# Reading a minibinder's interface with YbeY

The surface this binder covers on the endoribonuclease YbeY, from Alphaproteobacteria, spans several strands and their neighboring loops and helices, mixing hydrophobic side chains with acidic ones. The binder is a helical protein of 87 residues.

Target sequence: MSPVVDVVAESPLWSARAGLEEIARRAVDAALAEARRPYMEDAELAVILADNAKLKDLNRDWRDKDQPTNVLSFPAAEGEEIATAPLLGDLVLAFETVADEAAREGKSFDAHFAHLVVHGTLHLFGFDHMNDEDAEEMENLERAALARLGIDDPYLETEPR

Starting binder: MRDRYSDDELIRLAEQLVSLPYFIELLEQVIRGDERAIERLDRILRKFGDGERFYRAMARSPRGRRYAGLFRRAMRVVREYEAARRQ

Folding the sequences together gives this model.
């Protein structure tokens, strides 16, 4: 049982990257396997490959809360209603932010992309990082999901210079 | 077979869907004839089972009713697309 993941290349900035659709599908599946929350068979989830300008507009026009600019999550349902909803929601990623963060953190683009898709998928199921306990739970789920994909722990402690 | 959703559940679902900016954009793309958008909306409509019943629920939703006409027009495009493909 898995959702229908529709990857939409809205921005041409992503055109030089191959295989992102499969990476997104695997990342969503890994996140769902770790979240262990019910959802409708074949529920729709869209991953929108956008840019900084679009996320700025979405953040201004469609969100009431301050949000990170690397990925926006728009849930289609909340709580117990997720189990019967025909859509899980939308994830929107900005190419420039993904590329800049991957370079800054010494990660491959694909690994960072997968991490952000996992992160956004967990948000669709109501996980958050509003306090230390919730943040730790969410980070542990992210680590476990990325391990399924063969991706190193994104939260490894780095000694300061 | 049996209706999956009560009327109240459909109204709440409609309220949430019109709060998704890419759902509204999807409807507009369908009306413009974008084939990928039409296919996606078709999959979504099949999950509701009864598009007319969902349209009526959208018309009763506080945030949804302003988009009910757009949704009904998009549904009509999907039906026309499916009919044309069978020829």
């Amino acid at each position: 049982m898995s959702p229908v993941v529709d990857v939409v290349a809205e921005s041409p900035l992503w055109s030089a990257r191959a295989g992102l659709e499969e990476i997104a599908r695997r990342a969503v599946d890994a996140a769902l396997a770790e979240a262990r929350r019910p959802y409708m068979e074949d529920a729709e989830l869209a991953v929108i490959l956008a840019d900084n300008a679009k996320l700025k507009d979405l953040n201004r026009d469609w969100r009431d809360k301050d949000q990170p600019t690397n990925v926006l999550s728009f849930p289609a349902a909340e709580g117990e209603e997720i189990a019967t909803a025909p859509l899980l929601g939308d994830l929107v990623l900005a190419f420039e932010t993904v590329a800049d963060e991957a370079a800054r953190e010494g990660k491959s683009f694909d690994a960072h992309f997968a991490h952000l898709v996992v992160h956004g998928t967990l948000h669709l199921f109501g996980f958050d990082h509003m306090n230390d306990e919730d943040a730790e739970e969410m980070e542990n789920l992210e680590r476990a999901a990325l391990a399924r994909l063969g991706i190193d722990d994104p939260y490894l402690e780095t000694e300061p210079r | 077979m049996r209706d999956r959703y009560s009327d109240d559940e459909l109204i709440r679902l409609a309220e949430q869907l019109v709060s998704l900016p890419y759902f509204i954009e999807l409807l507009e793309q369908v009306i413009r004839g974008d084939e990928r958008a039409i296919e996606r909306l078709d999959r979504i409509l099949r999950k509701f089972g009864d598009g007319e019943r969902f349209y009526r629920a959208m018309a009763r939703s506080p945030r949804g009713r302003r988009y009910a006409g757009l949704f009904r027009r998009a549904m009509r495009v999907v039906r026309e697309y499916e009919a044309a493909r069978r020829q």

Every structure and outcome here reflects a computational prediction of the interface, with nothing measured at the bench. Each mutant changes the binder and is compared with the baseline, the best design so far.

## 1. Arginine 40 to asparagine

Changing arginine 40 to asparagine decreases predicted affinity. In helix 3, Arg40 forms salt bridges with the target's Asp6 and Glu44. Short, neutral asparagine only grazes Asp6, suggesting that this acidic patch favors reach and positive charge.

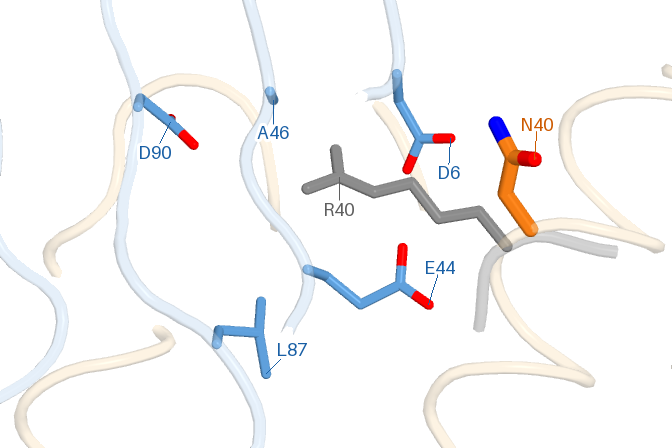
Arginine 40 (gray) to asparagine (orange), with target residues including Asp6 and Glu44 in blue. These views use one predicted model apiece and draw its polar contacts as dashes; the description keeps to bonds found in a majority of the models.

## 2. Arginine 40 to methionine, lysine 47 to leucine

With arginine 40 changed to methionine and lysine 47 to leucine, the mutant is predicted to bind far more weakly. Both original side chains pair with the target's Glu44, and neither replacement is charged. The mutant cannot be placed reliably, so lost charge pairing is only a plausible explanation.

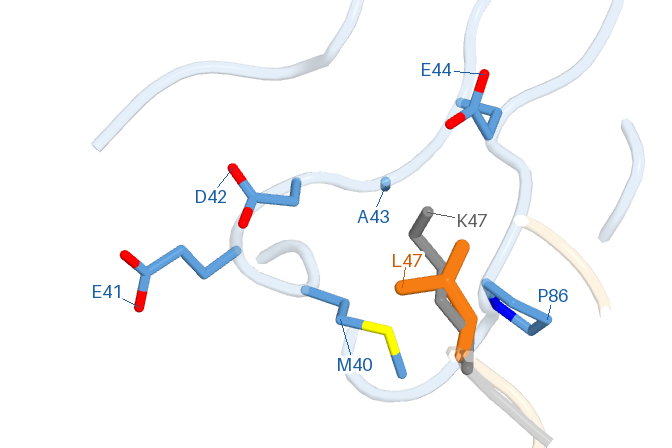
Lysine 47 to leucine, overlaid on the baseline pose near target Asp42 and Glu44.

## 3. Tyrosine 5 to serine, arginine 12 to methionine

Changing tyrosine 5 to serine and arginine 12 to methionine gives a poorer predicted binder. Tyr5 hydrogen-bonds to the backbone of target Thr84, while Arg12 pairs with target Glu81. Neither replacement holds a lasting contact, and either loss could matter.

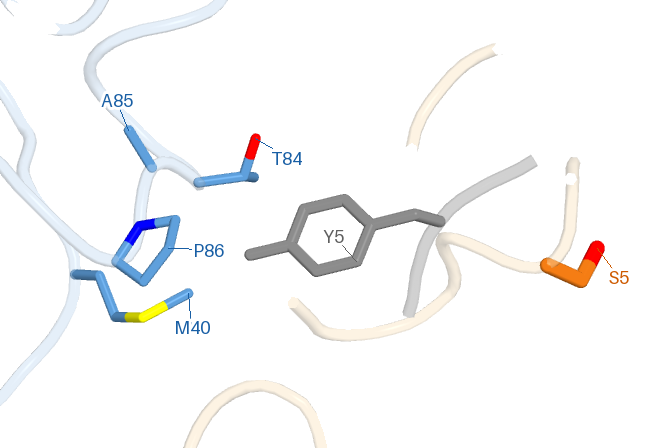
Tyrosine 5 to serine, near target Thr84 and Pro86.

## 4. Phenylalanine 23 to tyrosine, isoleucine 24 to asparagine, lysine 47 to leucine

Predicted affinity decreases sharply on changing phenylalanine 23 to tyrosine, isoleucine 24 to asparagine and lysine 47 to leucine. Leu47 preserves lysine's packing but loses its salt bridge to target Glu44 and its hydrogen bond to the backbone of target Asp42. Positions 23 and 24 stay unengaged, though their more polar replacements might disturb the binder's fold.

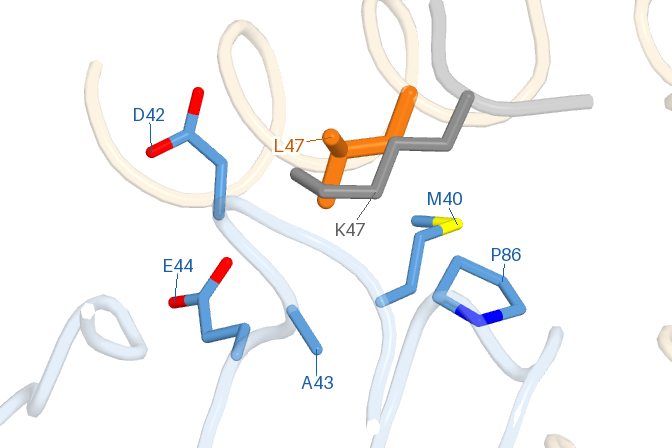
Lysine 47 to leucine, beside target Met40, Asp42, Glu44 and Pro86.

## 5. Leucine 13 to aspartate

Changing leucine 13 to aspartate yields a much poorer predicted binder. Leu13, in helix 1, merely brushes target Pro86, and losing that touch hardly explains the result. Aspartate may destabilize the helix or sit badly near an acidic surface.

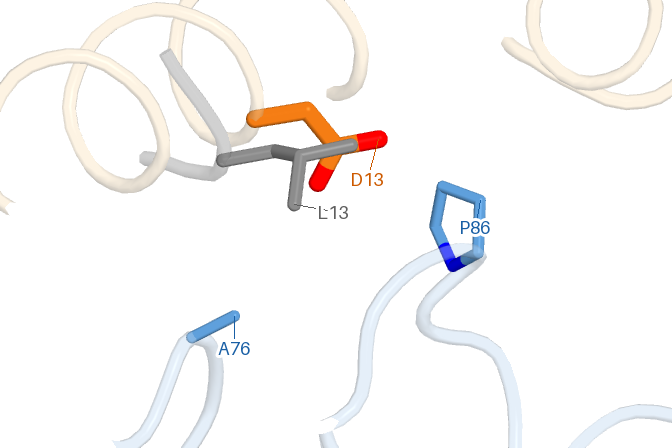
Leucine 13 to aspartate, with target Ala76 and Pro86.

## 6. Glutamine 16 to arginine

With glutamine 16 changed to arginine, the mutant is predicted to bind more tightly. From helix 1, glutamine skims the target loop at Ala76 and Ala77. Arginine lies against both and forms a salt bridge with target Glu78, so length and charge probably both help. This becomes the baseline.

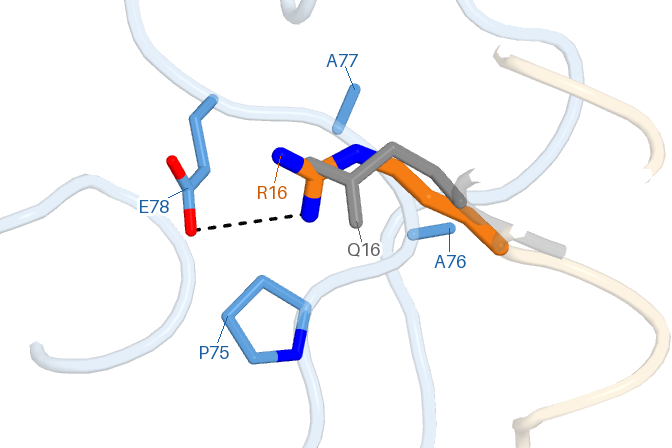
Glutamine 16 to arginine, beside target Ala76, Ala77 and Glu78.

## 7. Leucine 20 to arginine

Changing leucine 20 to arginine greatly decreases predicted affinity. Leu20, in a binder loop, rests on target Phe74, Ala76 and Asp90. Arginine gains a salt bridge to Asp90, but the binder's Pro21 and Tyr22 lose their contacts with that residue. The new charge pair apparently cannot repay the disruption.

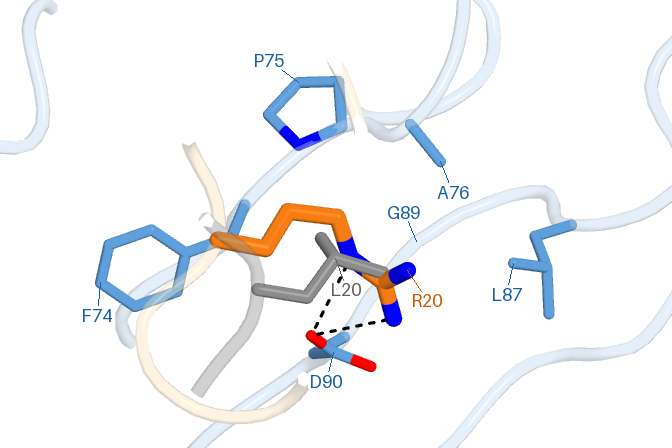
Leucine 20 to arginine, near target Phe74, Ala76 and Asp90.

## 8. Proline 21 to leucine, isoleucine 44 to leucine, arginine 63 to glutamine

A far poorer predicted binder results from changing proline 21 to leucine, isoleucine 44 to leucine and arginine 63 to glutamine. Pro21 nestles against target Leu58, Phe74, Asp90 and Val92, whereas leucine makes only glancing contact. Position 44 trades target Leu87 for Pro86, and position 63 remains unengaged. Losing the rigid proline is a likely cause, though it is not tested alone.

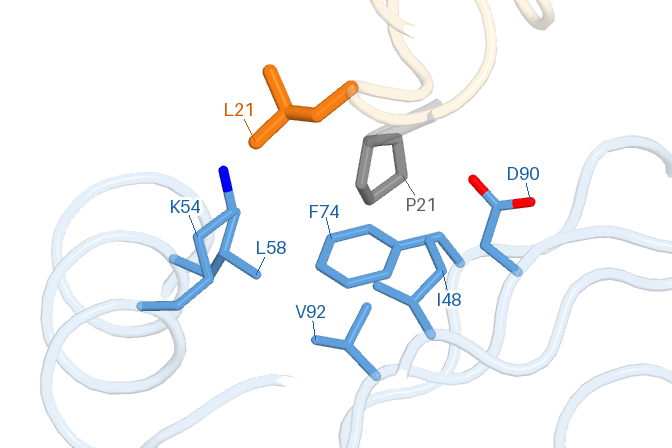
Proline 21 to leucine, near target Leu58, Phe74 and Val92.

## 9. Aspartate 3 to lysine, isoleucine 38 to arginine, arginine 40 to lysine

Predicted affinity increases on changing aspartate 3 to lysine, isoleucine 38 to arginine and arginine 40 to lysine. Lys3 gains contact with target Thr84, Lys40 keeps the bridges to target Asp6 and Glu44, and Arg38 has no consistent target partner. Added positive charge may suit this surface, but no single change can be credited. All three enter the baseline.

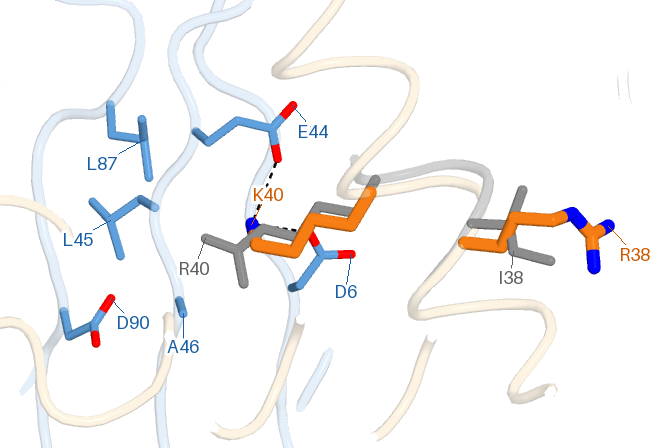
Arginine 40 to lysine and isoleucine 38 to arginine, with target Asp6 and Glu44.

## 10. Leucine 20 to alanine, tyrosine 22 to methionine

After changing leucine 20 to alanine and tyrosine 22 to methionine, the design is predicted to bind much more weakly. Little of leucine's packing survives with alanine. Methionine finds other partners but gives up tyrosine's contacts with target Val8 and Ile48 and the backbone hydrogen bond to target Asp90. Both changes may loosen the fit.

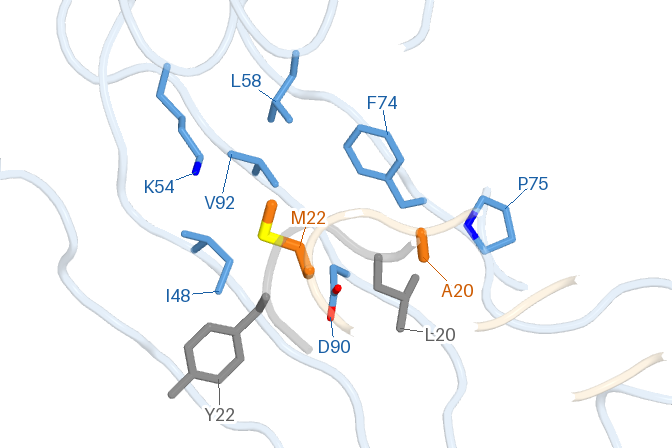
Leucine 20 to alanine and tyrosine 22 to methionine, near target Ile48, Phe74 and Asp90.

## 11. Arginine 12 to glutamate, leucine 20 to arginine

Changing arginine 12 to glutamate and leucine 20 to arginine decreases predicted affinity steeply. No trustworthy pose emerges, so the new contacts are unknown. Glutamate might repel target Glu81, formerly Arg12's partner, and Arg20 is already costly alone in mutant 7.

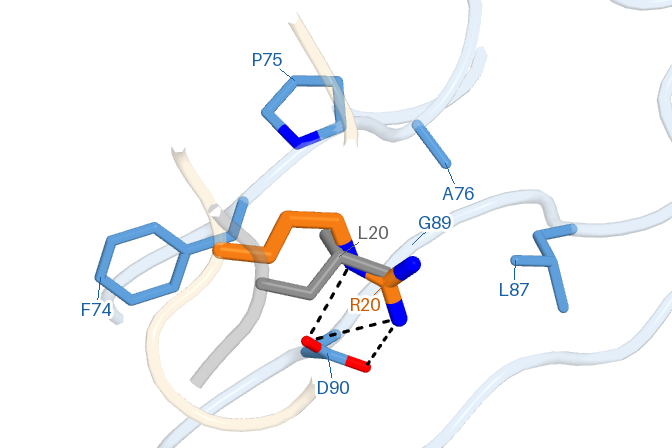
Leucine 20 to arginine, with target Phe74 and Asp90.

## 12. Arginine 16 to glutamine, lysine 40 to arginine

Returning arginine 16 to glutamine and lysine 40 to arginine makes a much poorer predicted binder. Gln16 still touches target Ala76 but loses Ala77 and Glu78, while Arg40 retains lysine's salt bridges. Together with mutant 6, this points toward position 16 without clearing position 40.

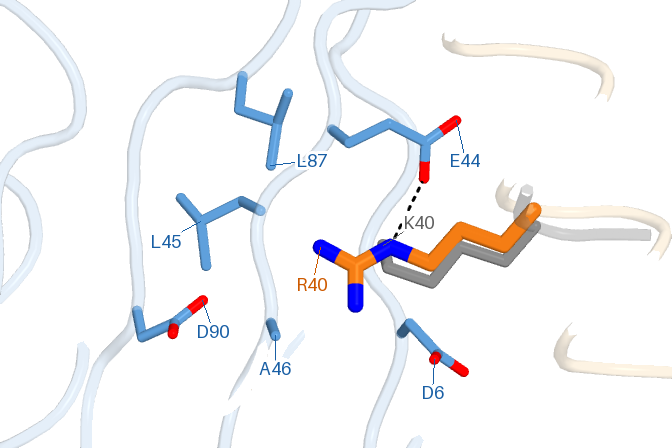
Lysine 40 to arginine, beside target Asp6 and Glu44.

## 13. Leucine 17 to tyrosine

Changing leucine 17 to tyrosine leaves predicted affinity about the same. Either side chain reaches from helix 1 to target Leu87, so the ring seems tolerated. The binder's Arg16 gains a bridge to target Glu81 but loses packing against Ala77 and Glu78. The baseline keeps leucine.

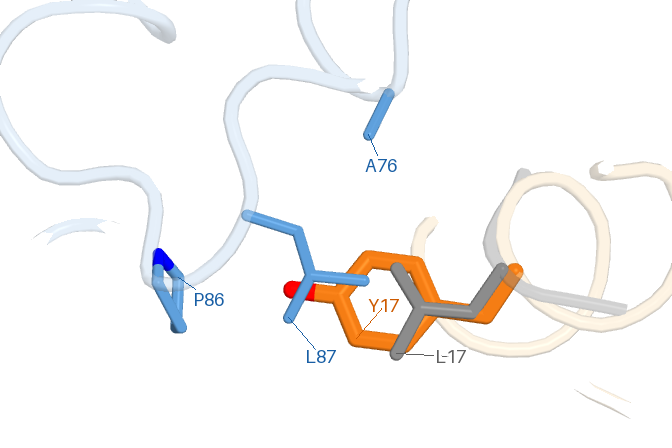
Leucine 17 to tyrosine, near target Ala76 and Leu87.

## 14. Arginine 16 to glutamate, tyrosine 22 to isoleucine, lysine 40 to arginine

With arginine 16 changed to glutamate, tyrosine 22 to isoleucine and lysine 40 to arginine, the mutant is predicted to bind far more weakly. Glu16 cannot pair with target Glu78, and Ile22 loses the backbone hydrogen bond to target Asp90. Arg40 leaves target Asp6 and Glu44 for Asp90. Any of these could contribute.

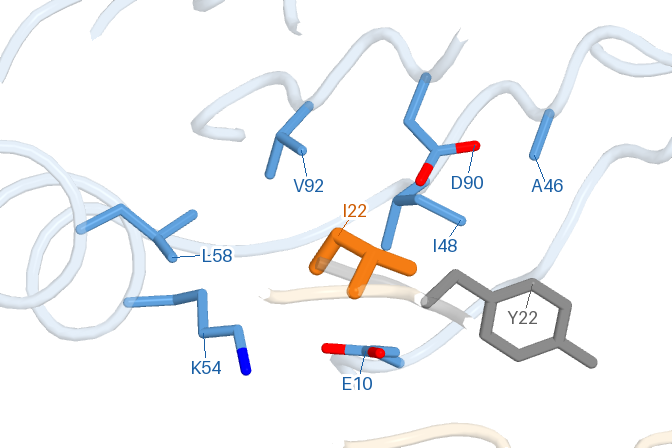
Tyrosine 22 to isoleucine, near target Ile48, Asp90 and Val92.

## 15. Arginine 16 to asparagine, serine 19 to threonine, tyrosine 22 to aspartate

Predicted affinity decreases on changing arginine 16 to asparagine, serine 19 to threonine and tyrosine 22 to aspartate. Asn16 exchanges the salt bridge for a hydrogen bond to target Ala76's backbone, and Thr19 loses target Trp62. Asp22 keeps the backbone hydrogen bond but gives up target Val8 and Ile48 and approaches target Asp6, which probably repels it.

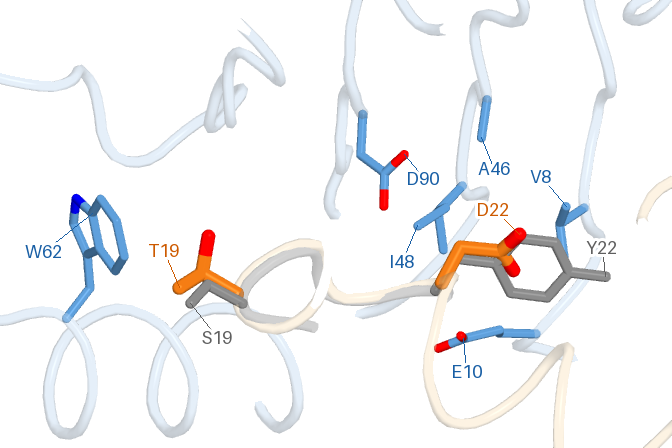
Tyrosine 22 to aspartate and serine 19 to threonine, near target Val8, Ile48 and Trp62.

## 16. Leucine 13 to methionine, leucine 17 to tyrosine

Changing leucine 13 to methionine and leucine 17 to tyrosine produces a better predicted binder. Met13 maintains contact with target Pro86, while Tyr17 adds packing against target Ala76 and a hydrogen bond to target Leu87's backbone. Since tyrosine alone makes little difference, flexible methionine may help it settle, though methionine is never tested alone. Both changes are kept.

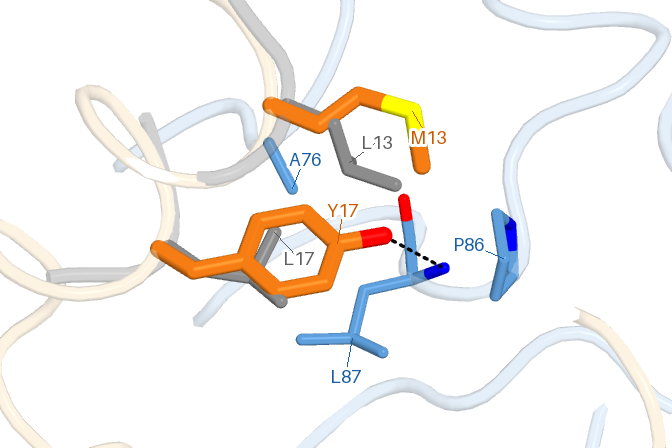
Leucine 13 to methionine and leucine 17 to tyrosine, beside target Ala76, Pro86 and Leu87.

## What the predictions favor

Mutant 16 is the best design overall and is predicted to bind far more tightly than the start. It carries forward Lys3, Met13, Arg16, Tyr17, Arg38 and Lys40.

Final binder: MRKRYSDDELIRMAERYVSLPYFIELLEQVIRGDERAREKLDRILRKFGDGERFYRAMARSPRGRRYAGLFRRAMRVVREYEAARRQ

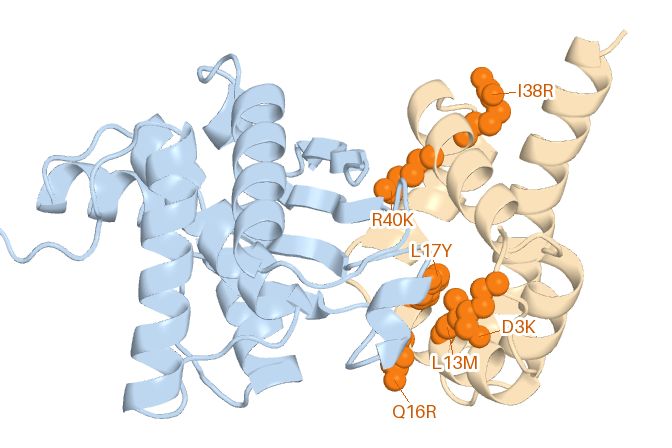
The final complex, with the target pale blue, the binder pale orange and side chains that differ from the start as orange spheres.

The predictions favor long, positive side chains facing YbeY's acidic patches. The binder's Arg12 and Arg16 end up paired with target Glu81, while its Lys40, Arg43 and Lys47 gather around target Asp6 and Glu44.

They also favor close hydrophobic packing. The binder's Leu20, Pro21 and Tyr22 cover target Phe74, Val92, Val8 and Ile48, with a backbone hydrogen bond to target Asp90. Its Met13, Tyr17, Ile44 and Phe48 meet target Pro86 and Leu87, and its Tyr5 and Tyr17 hydrogen-bond to the target backbone.

The designs that fare poorly suggest avoiding neutral residues at binder positions 40 and 47, acids at 12, 13, 16 and 22, and disruption of positions 20 to 22, even for a new salt bridge. Of these warnings, only those at 13, 20 and 40 rest on the unfavorable change being tested alone.